Side-chain substitutions in a minibinder directed at acyl carrier protein

A surface that mixes exposed hydrophobic side chains with carboxylates poses a chemical problem: a binder must cover the nonpolar groups while leaving the charges solvated or paired. The site examined here, on acyl carrier protein from Bacillota, was of this kind, and its partner was a 93-residue minibinder.

Target sequence: MEIKEKIREILVNTIEGLKGKNLKYDEQLITTGYIDSYEIIQLMEVFENEFFVKIDIEKISLSNFETIDAMSTLILEMKGESHE

Starting binder sequence: MIREELRYRIRQLKDAVNAVDYLIRYVSKAENVEPGEALFEQLQKDFKRAVKEIEEEFPEELTEEDREAIEYYKNEFKEKSEILERLIRRKKQ

Structure prediction before any mutation:
């Protein structure tokens, strides 16, 4: 399963307001108000568990969660760090 | 309808309280706390707005149980926020 498809599944299963939506990978989620700060923090926890990464809060900004594309980039960066 | 909407909004307050616990954990591991602090500031604004919206949009629909839950979560958020504030301050020293 592609990483972006897995992120989309996580979003629609975790975030009440996204349930049943067919999200585009470049759809803005924070600007639209679809997700709030507490949901971003919840997603950090879920991503650690689902992708077996450790989130480094020092590298986190709101823009990392604006789109599925941005989240994919963040996760791949975290996976690259876990190699070391 | 209104009752379900209120349950959802009050649950959002609980979720925000839990998010402070997660932030405490993430910030505890960090050397540079500025990104975590920025996210915490946004969480504080979102929590304050969520409470205000419930009280302004549904003032007559709130039961005593609803008001007790809201007050409980406001106190929990405050307590956990004070813990995180002290942690951030300590790490900046």
């Amino acid at each position: 399963m592609e990483i972006k498809e897995k992120i989309r599944e996580i979003l629609v299963n975790t975030i009440e307001g996204l349930k049943g939506k067919n999200l585009k990978y470049d759809e803005q989620l924070i600007t639209t108000g679809y997700i709030d700060s507490y949901e971003i923090i919840q997603l950090m926890e879920v991503f650690e568990n689902e992708f077996f990464v450790k989130i480094d809060i020092e590298k986190i900004s709101l823009s990392n969660f604006e789109t599925i594309d941005a989240m994919s980039t963040l996760i791949l960066e975290m996976k690259g760090e876990s190699h070391e | 309808m209104i009752r379900e909407e209120l349950r959802y909004r009050i649950r959002q307050l609980k979720d925000a309280v839990n998010a402070v616990d997660y932030l405490i954990r993430y910030v505890s591991k960090a050397e540079n706390v500025e990104p975590g602090e920025a996210l915490f500031e946004q969480l504080q604004k979102d929590f304050k707005r969520a409470v205000k919206e419930i009280e302004e949009e549904f003032p007559e629909e709130l039961t005593e149980e609803d008001r007790e839950a809201i007050e409980y979560y406001k106190n929990e958020f405050k307590e956990k926020s004070e813990i995180l504030e002290r942690l951030i301050r300590r790490k900046k020293q």

All structures, and all judgments that binding rose, fell or held steady, came from computation rather than measurement.

In the starting model, binder helices 1 and 2 flanked target Tyr38 and Ile41, and the loop between them met target Glu58. Each candidate was made by substituting binder residues in the parent, meaning the best design up to that point.

Candidate 1 combined p.Ala16Gly, p.Glu31Arg and p.Leu43Phe, and its predicted binding was much weaker than that of the starting design. Phe43 reached target Ser37 and Ile41 as well as Tyr38, but Gly16 only grazed Tyr38, and Arg31 lacked the backbone hydrogen bond to target Glu58. Binder Gln12 switched its hydrogen bond from target Tyr38 to Asp36, and binder Arg25 lost its salt bridge to target Glu45, suggesting that the whole interface had shifted.

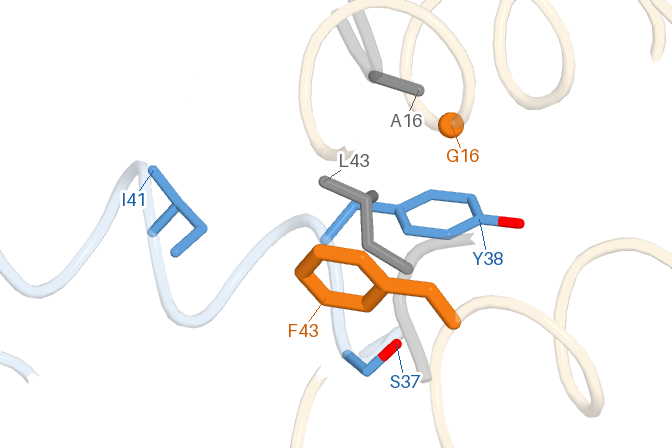
The p.Leu43Phe and p.Ala16Gly sites, with old side chains in gray, new ones in orange, and target Ser37, Tyr38 and Ile41 in blue. Throughout, dashed lines are the polar contacts of just the one model drawn; some don't hold up in repeat predictions, and the text doesn't count them.

Candidate 2, with p.Asn32Lys, p.Leu39Val and p.Leu43Ser, greatly underperformed in silico. No reliable complex emerged, so its contacts were unknown. In the parent, Asn32 had engaged target Glu58, while Leu39 and Leu43 had covered target Ile41 and Tyr38, respectively. Shortening both leucines plausibly removed needed nonpolar surface.

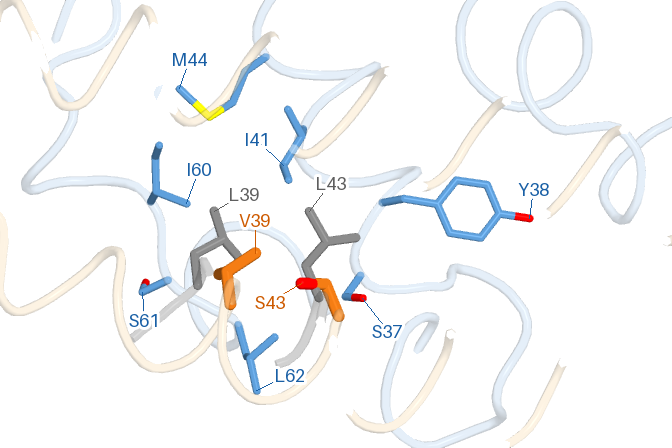
The p.Leu39Val and p.Leu43Ser sites near target Tyr38, Ile41 and Leu62.

In candidate 3, p.Glu31Arg, p.Pro35Ser and p.Leu43Tyr were predicted to diminish binding sharply. The binder could not be placed with confidence. Its Pro35 had rested against target Glu58, and serine may have loosened the beginning of helix 2, while tyrosine added bulk beside target Tyr38.

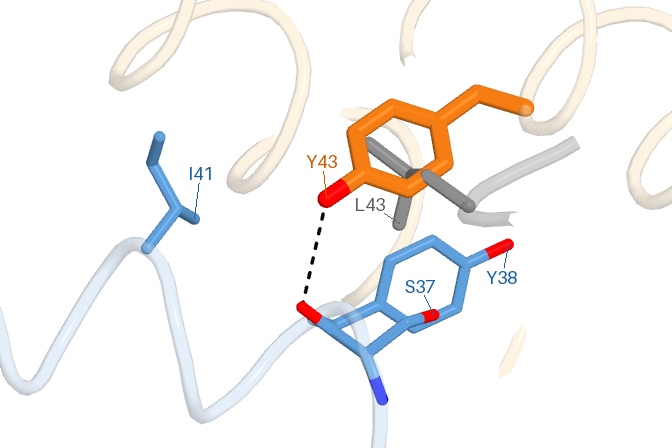
The p.Leu43Tyr substitution beside target Ser37, Tyr38 and Ile41.

Candidate 4 paired p.Ala19Gly with p.Leu39Asp, a combination predicted to be severely damaging. Both original residues had touched target Ile41, and the variant had no convincing binding mode. Glycine removed a methyl group and tends to destabilize helices, whereas aspartate would probably be costly to bury against a hydrophobic patch on an acidic protein.

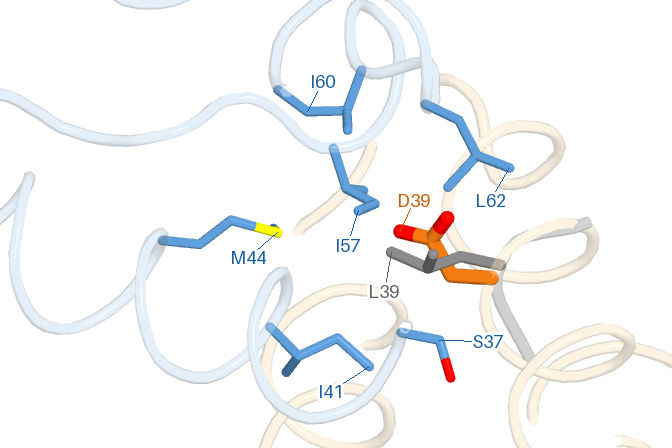
The p.Leu39Asp substitution, superimposed on the parent's pose, near target Ile41, Met44, Ile60 and Leu62.

With p.Ala19Val and p.Glu31Ile, candidate 5 showed far weaker predicted binding. Its docking was uncertain. Binder Ala19 had fitted against target Tyr38 and Ile41, where a branched valine may have lacked room, although placing isoleucine in the loop beside target Glu58 could also have contributed.

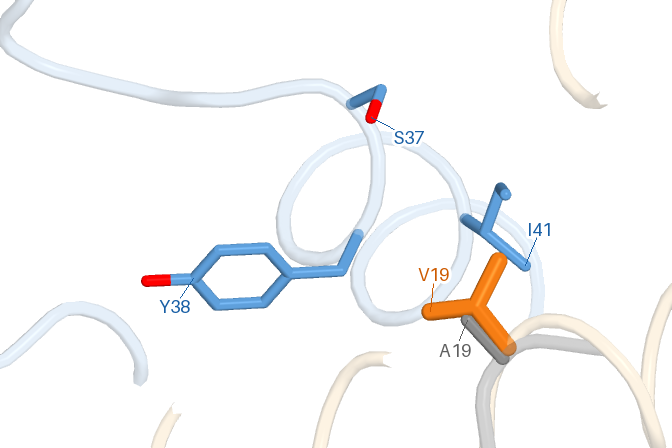
The p.Ala19Val substitution, superimposed on the parent's pose, with target Ser37, Tyr38 and Ile41.

Candidate 6 carried p.Asp15Phe and p.Leu39Val and fell far behind the parent in silico. No dependable interface was obtained. Phenylalanine replaced a small polar neighbor of target Tyr38 with a large ring, and valine may have been too short to cover target Ile41 as leucine had.

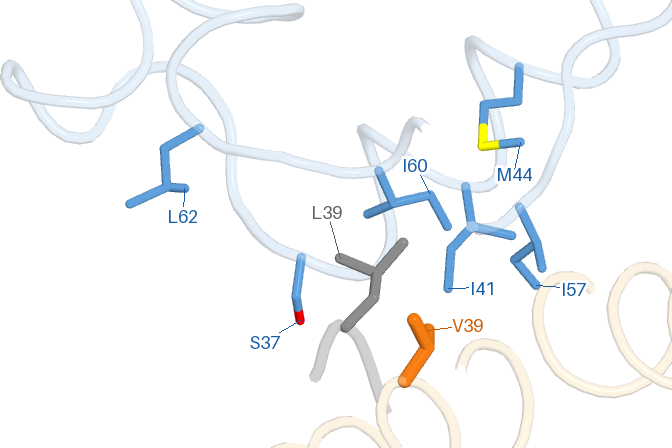
The p.Leu39Val substitution facing target Ile41, Met44, Ile57 and Leu62.

The substitutions in candidate 7, p.Gln12Phe and p.Asp46Thr, were predicted to reduce binding greatly. Binder Gln12 had hydrogen-bonded to target Tyr38, and binder Asp46 to the backbone and side chain of target Ser37. The new complex was unresolved, but disturbing these bonds probably outweighed any relief of repulsion between Asp46 and target Asp36.

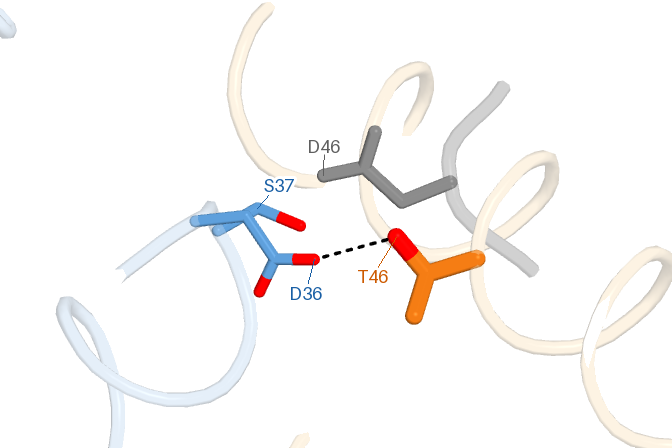
The p.Asp46Thr substitution next to target Asp36 and Ser37.

Candidate 8 introduced p.Arg25Ile, p.Pro35Asp and p.Leu43Ile, and predicted binding was much weaker. Although no trustworthy structure resulted, electrostatics offered a likely reason: the binder gave up the arginine paired with target Glu45 and acquired a carboxylate near target Glu58.

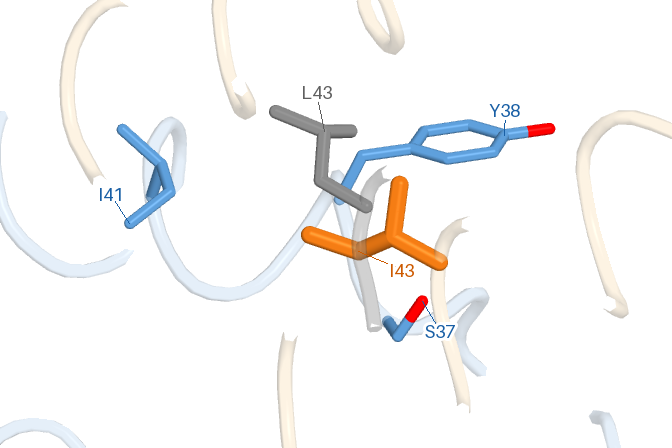
The p.Leu43Ile substitution with target Ser37, Tyr38 and Ile41.

For candidate 9, p.Ala30Asp and p.Leu43Val were predicted to be highly damaging. The binder's position was poorly defined. Its Ala30 had lain against target Glu58, which might repel aspartate, and valine offered less reach toward target Tyr38 than leucine.

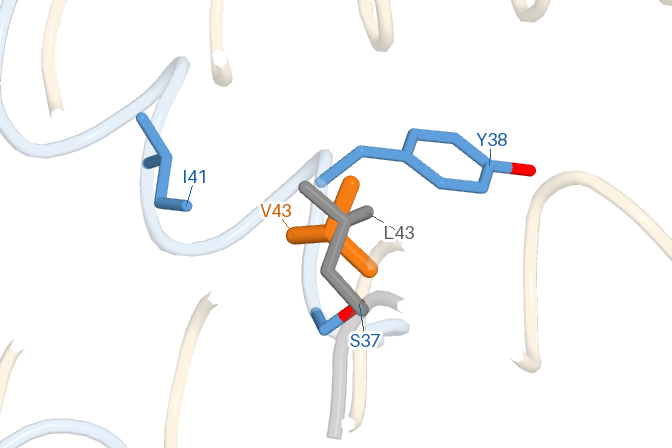
The p.Leu43Val substitution opposite target Ser37, Tyr38 and Ile41.

Candidate 10, bearing p.Asp15Glu, p.Asn32Pro and p.Leu43Tyr, underperformed by a wide margin in silico, leaving the starting design as the parent. It yielded no credible complex. Binder Asn32 had made a backbone hydrogen bond to target Glu58, which proline, with its constrained ring and missing amide hydrogen, may have prevented. The effects of the larger residues beside target Tyr38 could not be separated from this.

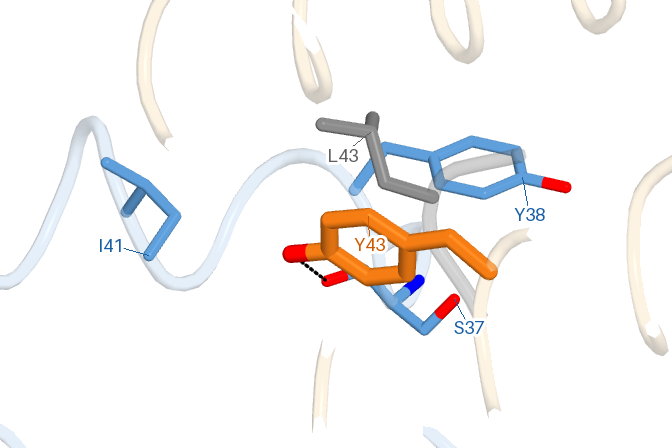
The p.Leu43Tyr site and target Ser37, Tyr38 and Ile41.

Candidate 11 combined p.Glu31Lys and p.Ala50Met, which were predicted to boost binding greatly, and it became the parent. Ala50, in helix 2, had made no consistent contact, whereas Met50 reached the side of target Tyr38. Lys31 kept the backbone hydrogen bond to target Glu58 without forming a salt bridge, and binder Asp15 gained a hydrogen bond to target Gln42. Fuller burial of the tyrosine and reduced charge repulsion were both plausible, but neither substitution was tested alone. Positive charge at position 31 had not been sufficient in the candidates carrying arginine there.

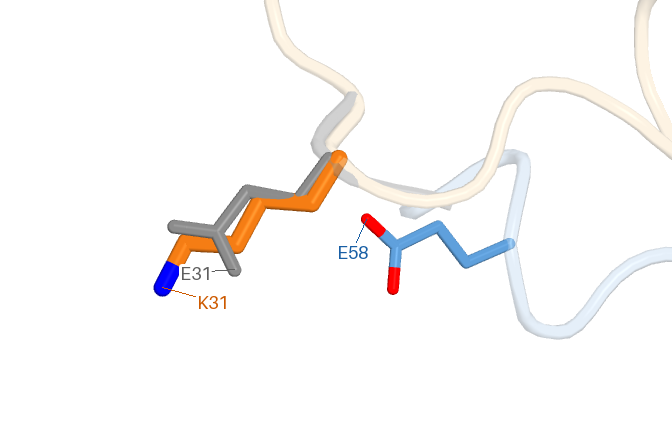
The p.Glu31Lys substitution beside target Glu58.

Candidate 12 added p.Leu23Arg and p.Arg25Glu to this parent, and predicted binding dropped steeply. No bound arrangement could be assigned reliably. Binder Leu23 had covered target Ile41, a poor partner for a charged group. Binder Arg25 had by now paired with target Glu45 and Glu48, so glutamate presumably turned attraction into repulsion.

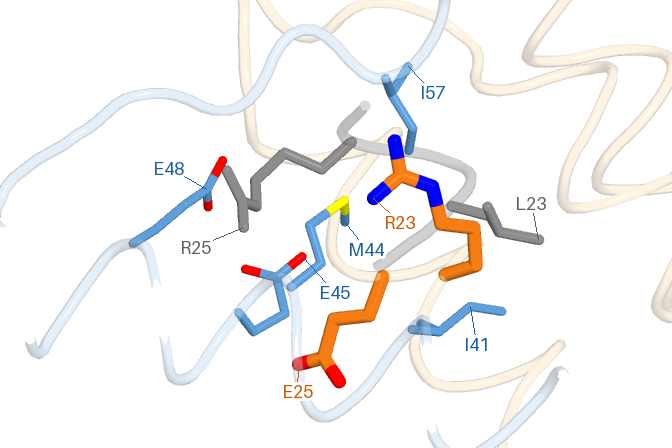
The p.Leu23Arg and p.Arg25Glu sites near target Ile41, Glu45 and Glu48.

In candidate 13, p.Pro35Trp and p.Gly36Val were predicted to be strongly damaging. Binder Pro35 had contacted target Glu58, and binder Gly36 had just brushed target Ile57. Larger residues may have crowded this end of helix 2, though the model was too uncertain to show a clash.

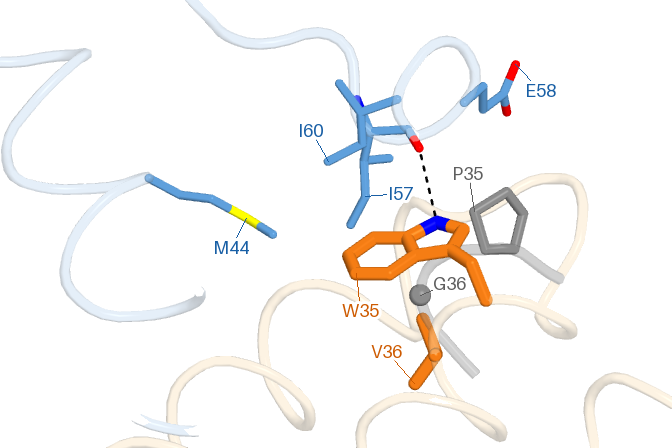
The p.Pro35Trp and p.Gly36Val sites near target Ile57, Glu58 and Ile60.

Candidate 14 contained p.Ala16Met, p.Asn32Ser and p.Gln42Glu and greatly underperformed in silico. Ser32 preserved the interactions with target Glu58, but Glu42 largely withdrew from target Ser37 and added negative charge. Met16 pressed against target Tyr38, which alanine had only skimmed in this parent, while binder Met50 lost contact with it. The methionines may have competed for space around that ring.

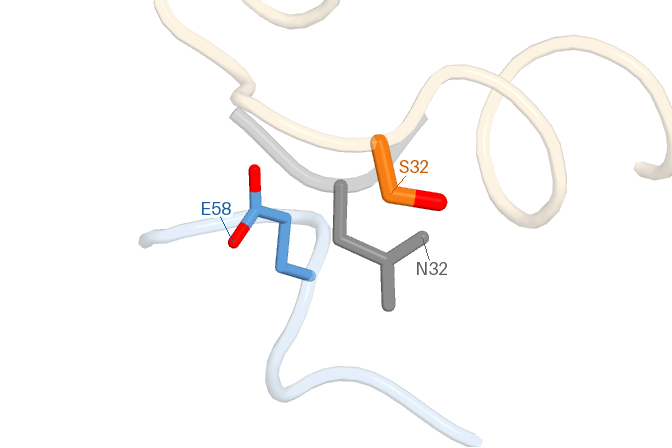
The p.Asn32Ser substitution next to target Glu58.

With p.Arg25Glu, p.Leu43Tyr and p.Met50Leu, candidate 15 had much weaker predicted binding. Its orientation on the target was unsettled. As in candidate 12, a glutamate replaced the partner of target Glu45 and Glu48, making repulsion a reasonable suspect, but the other substitutions also reshaped the surface that had enclosed target Tyr38.

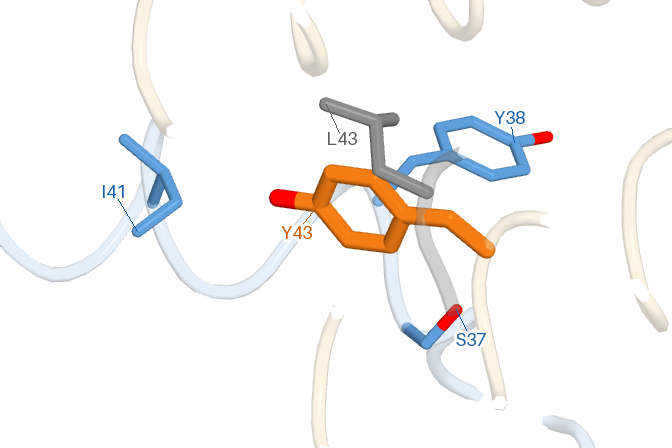
The p.Leu43Tyr substitution alongside target Ser37, Tyr38 and Ile41.

The p.Gln12Tyr, p.Asp15Ala and p.Ala19Ser substitutions of candidate 16 were predicted to diminish binding severely. Tyr12 hydrogen-bonded to target Asp36 instead of Tyr38, and Ser19 bonded to the backbone of target Tyr38. However, Ala15 could not keep the hydrogen bond to target Gln42, and binder Met50 disengaged from target Tyr38. The new polar contacts apparently did not repay these losses.

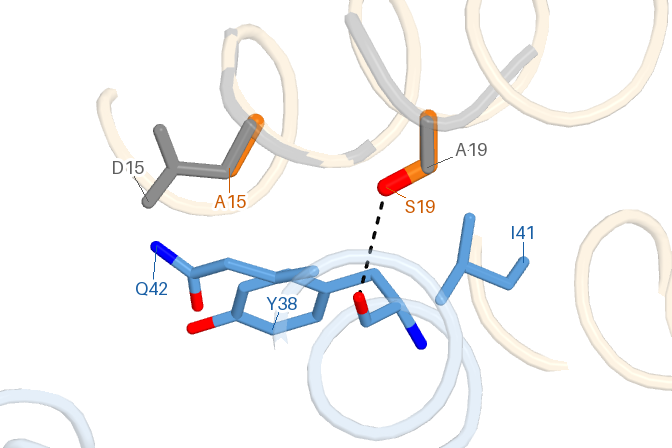
The p.Ala19Ser and p.Asp15Ala sites with target Tyr38, Ile41 and Gln42.

Candidate 17 carried p.Met1Ser, p.Tyr26Leu and p.Leu39Ile, outperformed the parent in silico, and replaced it. In helix 1, Leu26 kept contact with target Ile55 and Ile57 but gave up the tyrosine's hydrogen bonds to Glu45 and its contacts with Met44 and Glu48. Binder Tyr22 now met target Met44 and hydrogen-bonded to Glu48, which lost its salt bridge to binder Arg25. In helix 2, Ile39 settled against target Ile41, Ile60 and Leu62, whereas the parent's leucine had made only glancing contacts, and binder Gln42 also reached Leu62. Closer hydrophobic fit was the likely benefit, although no substitution was isolated. Position 1 had no persistent contact before or after.

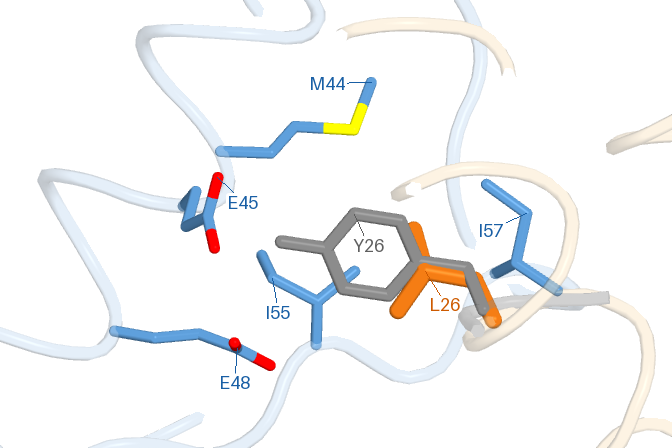
The p.Tyr26Leu substitution among target Met44, Glu45, Glu48, Ile55 and Ile57.

Candidate 18 introduced p.Tyr8Asp, p.Leu26Phe and p.Gln42Met, and predicted binding was weaker. Asp8 lost the tyrosine's contact with target Glu16, while Met42 touched target Ser37 as well as Leu62. Phe26 spread onto target Met44 and Glu48, but binder Tyr22 lost its interactions with both, and binder Gln12 no longer hydrogen-bonded to target Tyr38. The added ring seemed to gain surface at a neighbor's expense.

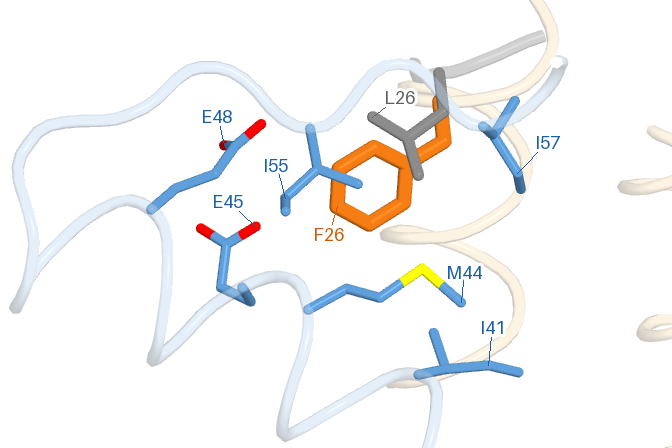
The p.Leu26Phe substitution near target Met44, Glu48, Ile55 and Ile57.

In candidate 19, p.Gln12Arg, p.Leu26Phe and p.Pro35Ala were predicted to be damaging. Arg12 formed a salt bridge with target Asp36 and retained the hydrogen bond to Tyr38, and Ala35 still touched target Glu58, but binder Asp15 lost its bond to target Gln42. Phe26 again took over target Met44 and Glu48 from binder Tyr22. Since Tyr26 had occupied the same surface, an aromatic ring at position 26 probably obstructed Tyr22.

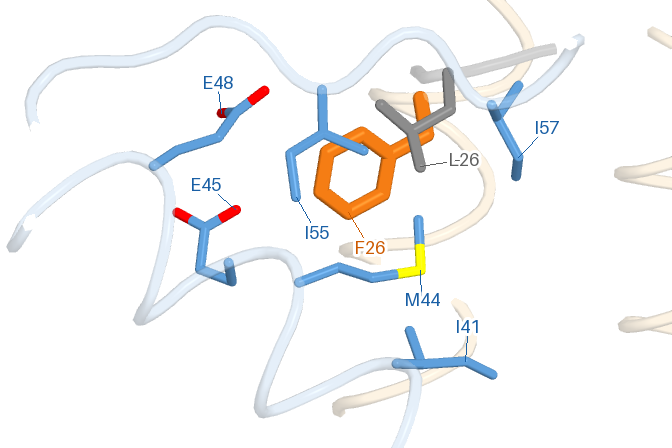
The p.Leu26Phe substitution beside target Met44, Glu45, Glu48 and Ile57.

The best design overall was candidate 17, which carried p.Met1Ser, p.Tyr26Leu, p.Glu31Lys, p.Leu39Ile and p.Ala50Met. Its predicted binding was far stronger than that of the starting design, and its interface was modelled with confidence.

Final binder sequence: SIREELRYRIRQLKDAVNAVDYLIRLVSKAKNVEPGEAIFEQLQKDFKRMVKEIEEEFPEELTEEDREAIEYYKNEFKEKSEILERLIRRKKQ

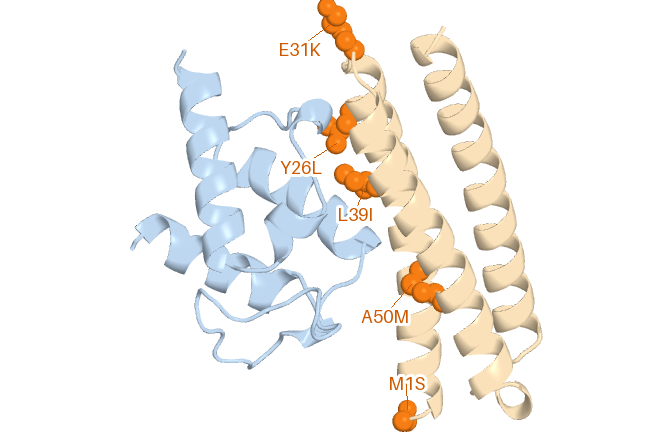
The final complex, with the target in pale blue, the binder in pale orange, and side chains that differ from the start as orange spheres.

The predictions favored a binder that enclosed target Tyr38 and Ile41, using small alanines at positions 16 and 19, leucines at 23 and 43, and a long, flexible methionine at 50. They also favored aliphatic residues over the adjoining patch, with binder Ile39 against target Ile60 and Leu62, and binder Leu26 against target Ile55 and Ile57, leaving room for binder Tyr22 to reach target Met44 and Glu48.

Around this core, the preferred models paired binder Gln12 with target Tyr38, binder Asp15 with target Gln42, and binder Asp46 with target Ser37 through hydrogen bonds. Binder Arg25 and Arg49 formed salt bridges to target Glu45 and Asp36, respectively, and the loop backbone at binder Lys31 and Asn32 held target Glu58.

The predictions disfavored candidates with new carboxylates facing target acids, charges over target Ile41, added bulk at the start of helix 2, or a ring restored at position 26. No candidate replacing binder Ala19 or Leu43 was favored. Because substitutions always came in groups, these preferences remained inferences for any single position, but added contacts were repeatedly not enough when established ones were lost.